# Antibody mutations against Scheffersomyces Phhb

The target is Phhb protein from Scheffersomyces: MSKLLGSKVVLEQLKVINSLGKTNRWSLQPLATNNGSSYLTAKYQLKTFKTTWKFLNEVAKTADELRHHPTIETTYNKIDIKLTTHDEENHVTELDLELAKAIEEIYTTKFDKSAS

The starting antibody Fv, numbered sequentially along each chain, is: VH: EVQLVESGAEVKKPGASVKVSCKASGYDFLFALIHWVRQAPGQRLEWMGWILPRRGSTKYSQKFQDRVTITRDTSASTAYMELSSLRSEDTAIYYCARQLLLPPTSPEDLDKNDYYYWGQGTLVTVSS VL: QSALTQPASVSGSPGQSITISCTGTSSNIGGYTPISWFQQHPGKAPKLMLYDASKRASGVSSRFSGSKSGNTASLTISGLQAEDEADYYCSSGWILRPLVFGGGTKLTVL

Folding the sequences together gives this model.
Amino acid sequence: MSKLLGSKVVLEQLKVINSLGKTNRWSLQPLATNNGSSYLTAKYQLKTFKTTWKFLNEVAKTADELRHHPTIETTYNKIDIKLTTHDEENHVTELDLELAKAIEEIYTTKFDKSAS
Amino acid sequence: EVQLVESGAEVKKPGASVKVSCKASGYDFLFALIHWVRQAPGQRLEWMGWILPRRGSTKYSQKFQDRVTITRDTSASTAYMELSSLRSEDTAIYYCARQLLLPPTSPEDLDKNDYYYWGQGTLVTVSS
Amino acid sequence: QSALTQPASVSGSPGQSITISCTGTSSNIGGYTPISWFQQHPGKAPKLMLYDASKRASGVSSRFSGSKSGNTASLTISGLQAEDEADYYCSSGWILRPLVFGGGTKLTVL
Repeated sequence: MSKLLGSKVVLEQLKVINSLGKTNRWSLQPLATNNGSSYLTAKYQLKTFKTTWKFLNEVAKTADELRHHPTIETTYNKIDIKLTTHDEENHVTELDLELAKAIEEIYTTKFDKSAS
Repeated sequence: EVQLVESGAEVKKPGASVKVSCKASGYDFLFALIHWVRQAPGQRLEWMGWILPRRGSTKYSQKFQDRVTITRDTSASTAYMELSSLRSEDTAIYYCARQLLLPPTSPEDLDKNDYYYWGQGTLVTVSS
Repeated sequence: QSALTQPASVSGSPGQSITISCTGTSSNIGGYTPISWFQQHPGKAPKLMLYDASKRASGVSSRFSGSKSGNTASLTISGLQAEDEADYYCSSGWILRPLVFGGGTKLTVL
């Protein structure tokens, strides 16, 4: 029995996640399918390439501990993150939300110098 | 209805190992944490670690990481905690507790699953 | 690993209200980490009373309420009854953080 989340629950949790920072960077996006598949997505921009990879290494460590992994695209200091559970036909699950929350917390507590 | 049924009481000698089981029913075993928490007589609750059964991922307390192993059998909806190199101070009740990954947001969700549900506890006595 | 601080004991008379505090840090109680409260009678497993700081678990009397301010979570029991005499534990944790328990508070109903 798989645990699939309704969009109302996902959106309520995204409000909590987005409240950790100054921006509403995390959003729910549909995939172009007829089964309701979707993903969580956020964009981050750091100051330098070196700082970008320090952040990505923290994300990787967290994902490895959960054994649940994001899709990450990065160019220089820009990062696009997508989260979905492909074992659940690319639907968002609690694991995606927990990882998104952890990623946002890592950013806001360790990497966002403007949060003061 | 959620149930967590732990294995029976154990009496062990110092230096032995013990493996306690926790059989779950009434919820999606794959998408909730199973914590192991112990309580020595008259003492506070002490977290040992958790497992997320879906992937078998675990996290251990620093105090226990060298002696505890938490595993699961997804086909039997059962989690296990094994504590090795037992000492007399390991005499305690060992609980499993299921935690949902997300806190319920509405009362309707509560009618089916509370955020935490505890097993009945397993007394492990370590004596020479 | 931050410990959560609770008073060792609290007492009250039937019908009174009492409050049990749970103090931590900005990284646990003061953050977005879920806070739970458990009741434990002698010889019994803990029972969830409150979760996410203020939400009551299934079947828990409205006499039990919770709040959080800064780095302190509070459990309040109004209309104190004899059966409320128990140990009470706060906890803080989520999947990617260790679960931390307070030291427990023994509630005595006089």

All structures and outcomes here are computed predictions, not laboratory measurements.

## Light W94N

What happens when light W94, which rests against target K101 and E105 from CDR-L3, becomes asparagine?

Predicted affinity decreases, and the starting sequence remains the parent. The candidate has no reliable modelled pose, so it is only a guess that asparagine is too small to replace the ring's packing.

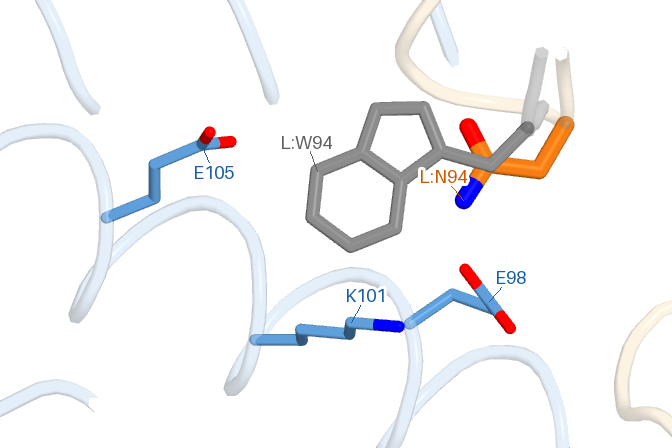
Light W94N, overlaid on the parent's pose near target E98, K101 and E105, with the old side chain gray, the new one orange and target residues blue. Here and below, any dashes link polar atoms that lie close in one sampled model; the text follows the consensus of the predictions, so the two can differ.

## Heavy S57I and light R56H

Heavy S57 in CDR-H2 touches target R67, while light R56 in CDR-L2 makes no lasting contact. How do isoleucine and histidine fare in their respective places?

The pair scores below the parent sequence and is dropped. With no trustworthy pose, the contacts cannot explain the loss or assign it to either mutation.

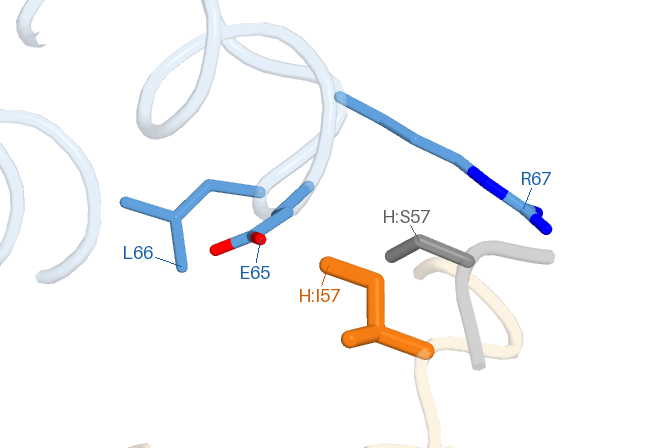
Heavy S57I near target E65, L66 and R67.

## Heavy P103I

Heavy P103 in CDR-H3 only grazes target Q13. What does isoleucine do here?

This candidate is a better predicted binder and becomes the parent sequence. The backbone of heavy I103 hydrogen-bonds to target Q13, and heavy F31 gains contact with target E94. Replacing proline frees a backbone NH and loosens the loop, which may permit the new bond.

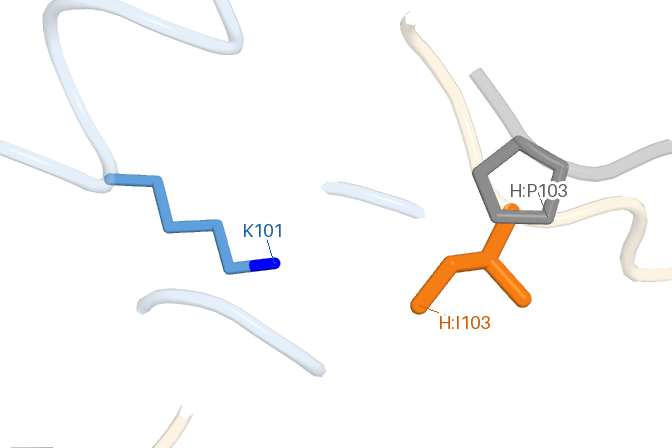
Heavy P103I with target K101.

## Heavy R54N and light R97N

Heavy R54 in CDR-H2 forms salt bridges with target D87 and E88 and touches L95, while light R97 in CDR-L3 pairs with target E105. What if both become asparagine?

The calculation disfavors the change, so both arginines stay. Heavy N54 merely brushes target L95, and light N97 scarcely reaches target E105. Short, neutral side chains cannot form salt bridges, a likely cause, though each mutation's share is unknown.

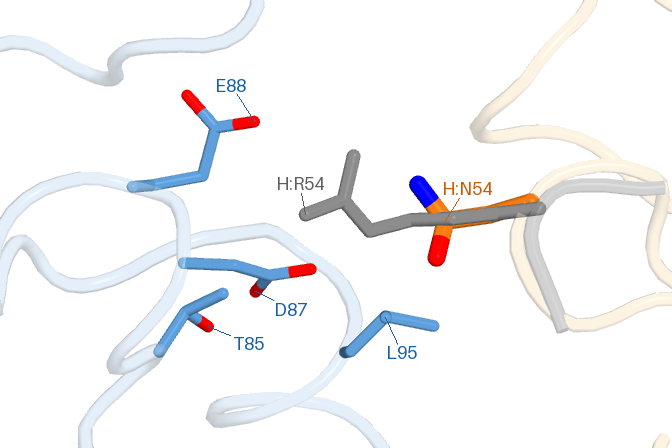
Heavy R54N near target T85, D87, E88 and L95.

## Light W94R

Light W94 now lies against target K101, A102 and E105. How does arginine compare?

It is expected to reduce affinity and is not kept. Light R94 forms a salt bridge with target E105 but gives up the packing on K101 and A102, and heavy I103 loses its bond to target Q13. In this parent, the new charge pair apparently does not cover those losses.

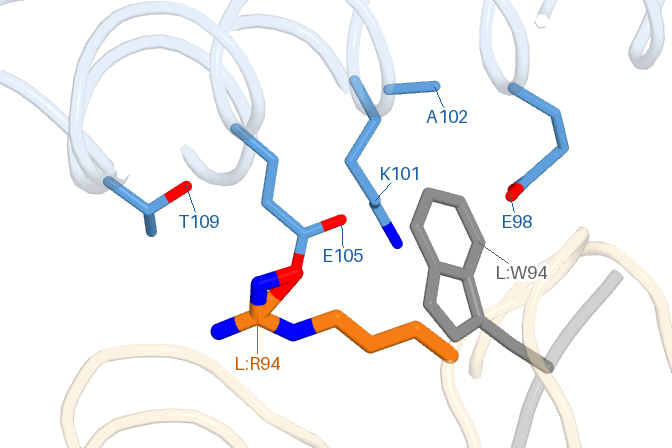
Light W94R near target K101, A102 and E105.

## Heavy F31H and light W94R

Heavy F31 in CDR-H1 contacts target S2, T93 and E94. What if it becomes histidine while arginine again replaces light W94 beside target K101, A102 and E105?

Predicted affinity increases, and both mutations are carried forward. Heavy H31 packs against target K3 and E94 and hydrogen-bonds to E94, while light R94 pairs with target E105. Since light W94R alone scores below the same parent, the histidine makes the difference, probably because its polar ring suits a glutamate neighbor.

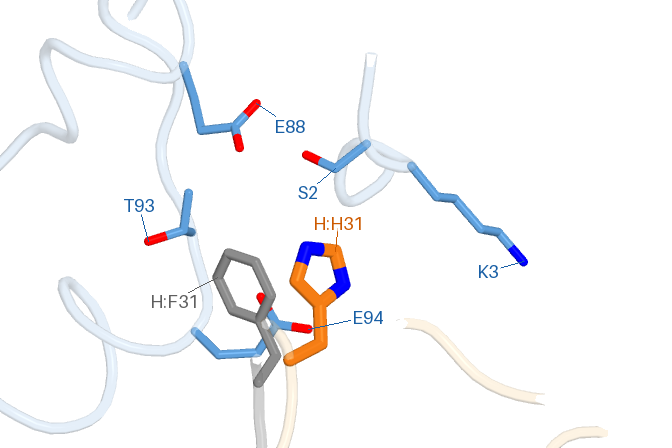
Heavy F31H near target S2, K3, T93 and E94.

## Light Y32W and light L96N

Light Y32 in CDR-L1 touches target L20, and light L96 in CDR-L3 sits against target T62 and L66. What comes of putting tryptophan at 32 and asparagine at 96?

The candidate scores above the parent sequence and replaces it. Light W32 spreads across target L20, G21, K101, E104, E105 and T108, whereas light N96 only skims target T62, A102 and E105. The larger ring is a plausible source of the gain, but the two mutations are not separated here.

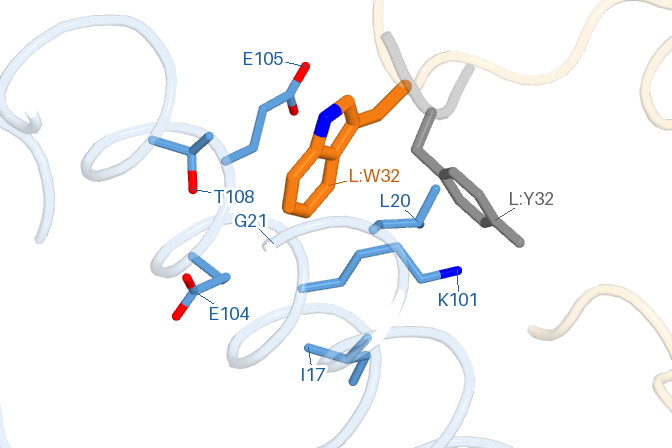
Light Y32W near target L20, G21, K101, E104, E105 and T108.

## Light W32T

Light W32 covers the target from L20 and G21 across to K101, E104, E105 and T108. What does threonine do there?

The result is a far poorer predicted binder, so tryptophan stays. Light T32 retains only the contact with target L20. The site seems to reward a broad ring that can bury both leucine and the hydrocarbon parts of charged side chains.

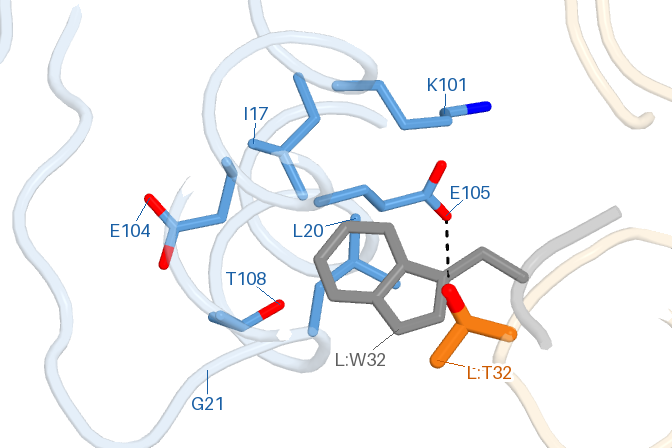
Light W32T near target L20, K101, E105 and T108.

## Heavy D28V

Heavy D28 in CDR-H1 hydrogen-bonds to target S2 and the backbone of K3. What is the effect of valine?

The mutation is expected to enhance affinity and joins the parent sequence. Heavy V28 trades those bonds for packing against target K3, and light R94 now sits near the like-charged target K101. These contacts do not readily explain the gain, although removing an acid may help against this acidic surface.

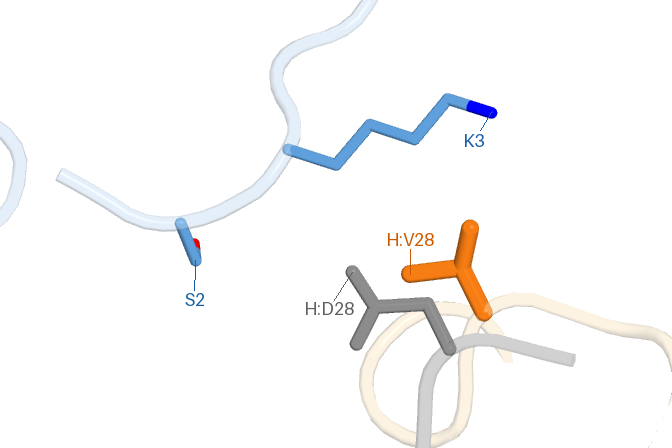
Heavy D28V beside target S2 and K3.

## Heavy H31F and light N96L

Heavy H31 now only lightly touches target K3, L5 and E94, and light N96 rests on target A102. What happens when the original phenylalanine and leucine return?

Predicted affinity decreases sharply, and neither reversal is kept. Heavy F31 packs against target K3, L5 and E94, and light L96 regains target T62 and L66, so the contacts do not account for the drop. It fits the earlier preference for histidine, but either mutation could contribute.

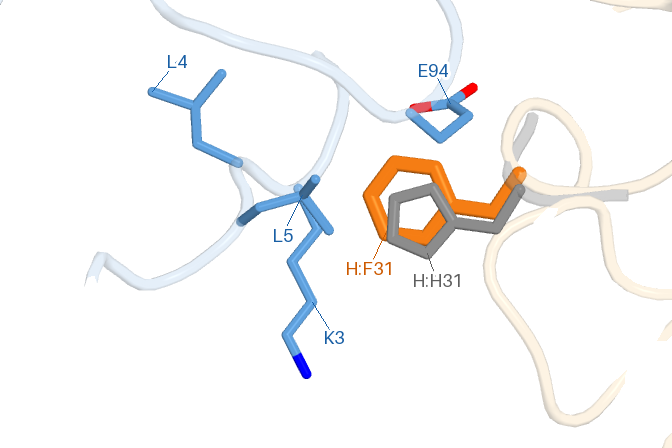
Heavy H31F near target K3, L5 and E94.

## Heavy L52R and heavy L110E

Heavy L52 in CDR-H2 lies against target L95, while heavy L110 in CDR-H3 has no consistent target contact. How does the candidate fare with arginine at 52 and glutamate at 110?

It scores far below the parent sequence and is discarded. Heavy R52 leaves target L95 to touch L66 and form a salt bridge with E98, while heavy S57 loses its hold on target L66. Heavy E110 stays clear of the target. Disrupted hydrophobic packing may be responsible, but an effect of the glutamate on its own loop cannot be excluded.

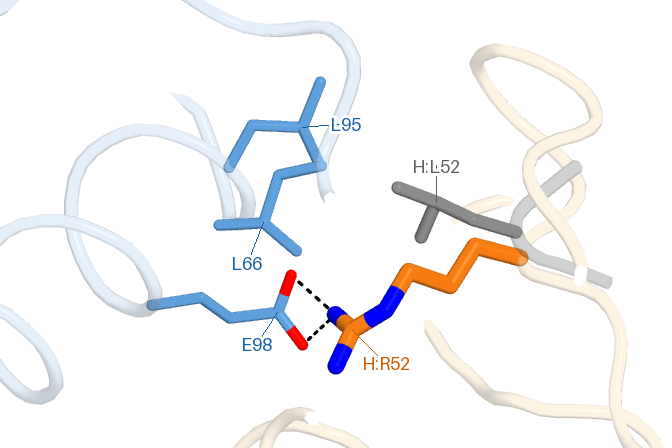
Heavy L52R near target L66, L95 and E98.

## Heavy R54H and light R97K

Heavy R54 now pairs with target E88 and E94 and rests on T93 and L95, while light R97 pairs with target E105. What follows from histidine at heavy 54 and lysine at light 97?

This candidate is disfavored by the calculation, and the parent sequence stands. Light K97 preserves its salt bridge, but heavy H54 only brushes target T85, D87, E88 and L95. The shorter, mostly neutral histidine is the likelier cause, though it is not tested alone.

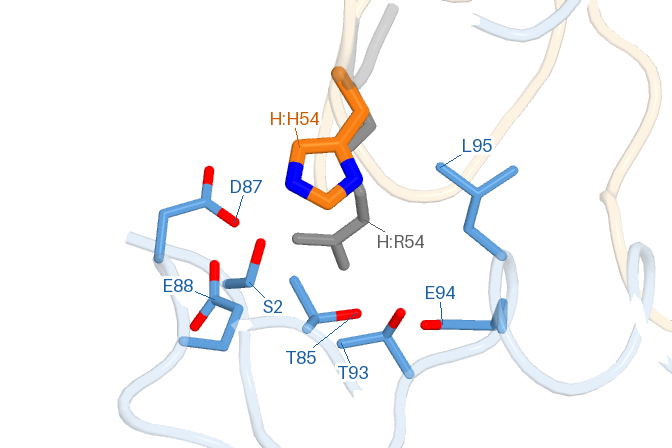
Heavy R54H near target D87, E88, E94 and L95.

## Heavy Q99H

Heavy Q99 in CDR-H3 has no persistent contact with the target. What does histidine change?

Predicted affinity is about the same, and glutamine is retained. Heavy H99 also stays off the target, which may explain the tie. Elsewhere, light R94 gains a salt bridge with target E98, without evident benefit.

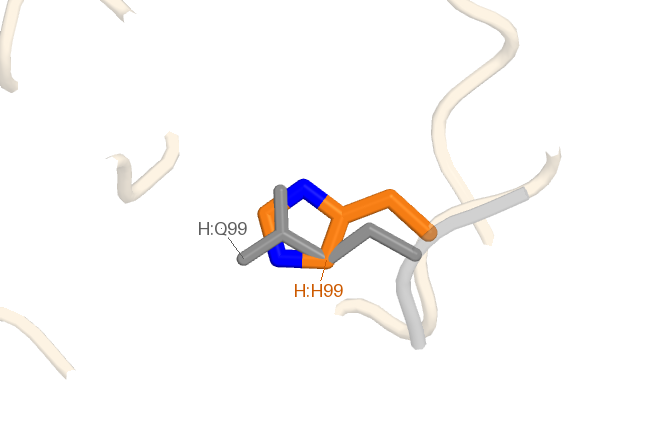
Heavy Q99H, with no target residue close enough to draw.

## Heavy L100S

Neighboring heavy L100 likewise makes no regular target contact. What if it becomes serine?

The candidate is a poorer predicted binder and is set aside. Heavy S100 does not engage the target either, but heavy L102 loses contact with target E94 and L97 as CDR-H1 contacts shift. The leucine may support the shape of CDR-H3 from behind.

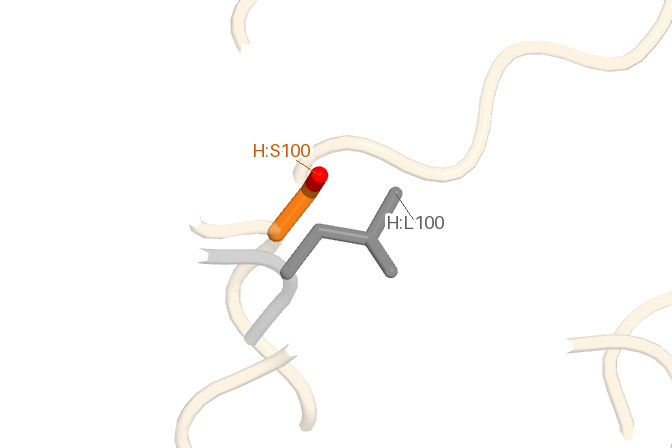
Heavy L100S, with no target residue near enough to show.

## The resulting antibody

The best design carries heavy D28V, F31H and P103I with light Y32W, W94R and L96N. It scores far above the start and has a confidently modelled interface: VH: EVQLVESGAEVKKPGASVKVSCKASGYVFLHALIHWVRQAPGQRLEWMGWILPRRGSTKYSQKFQDRVTITRDTSASTAYMELSSLRSEDTAIYYCARQLLLIPTSPEDLDKNDYYYWGQGTLVTVSS VL: QSALTQPASVSGSPGQSITISCTGTSSNIGGWTPISWFQQHPGKAPKLMLYDASKRASGVSSRFSGSKSGNTASLTISGLQAEDEADYYCSSGRINRPLVFGGGTKLTVL

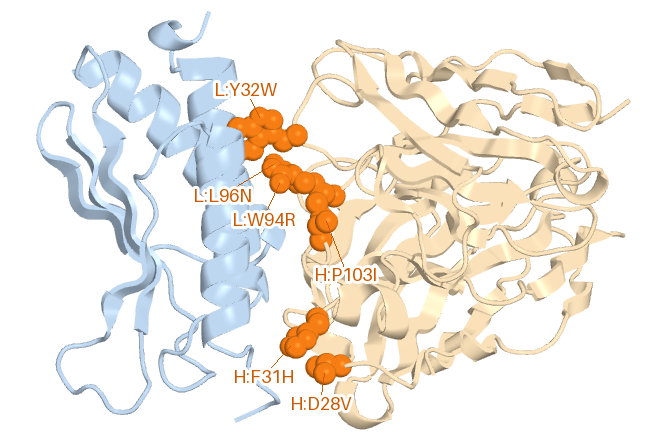
The final complex, with the target pale blue, the antibody pale orange and side chains that differ from the start as orange spheres.

## What does this target want from a binder?

The predictions favor long, positive side chains facing the target's acids. Heavy R54 meets target E88 and E94, heavy R55 meets target D87, heavy K59 meets target E65, and light R97 meets target E105. They also favor a broad aromatic ring at light 32, spanning target L20 and the helix from K101 to T108.

Nonpolar side chains fill out the modelled interface: heavy L52 against target L95, heavy L101 and L102 around target E94, and light I95 against target L66. The calculation prefers valine at heavy 28, histidine at heavy 31 alongside light R94, and isoleucine over proline at heavy 103, where the backbone bonds to target Q13.

The predictions argue against shrinking light W32, stripping charge from heavy 54 and light 97 together, or replacing heavy L100 with serine even though it lies off the interface. A new salt bridge is no assurance of higher predicted affinity when it comes at the cost of existing packing.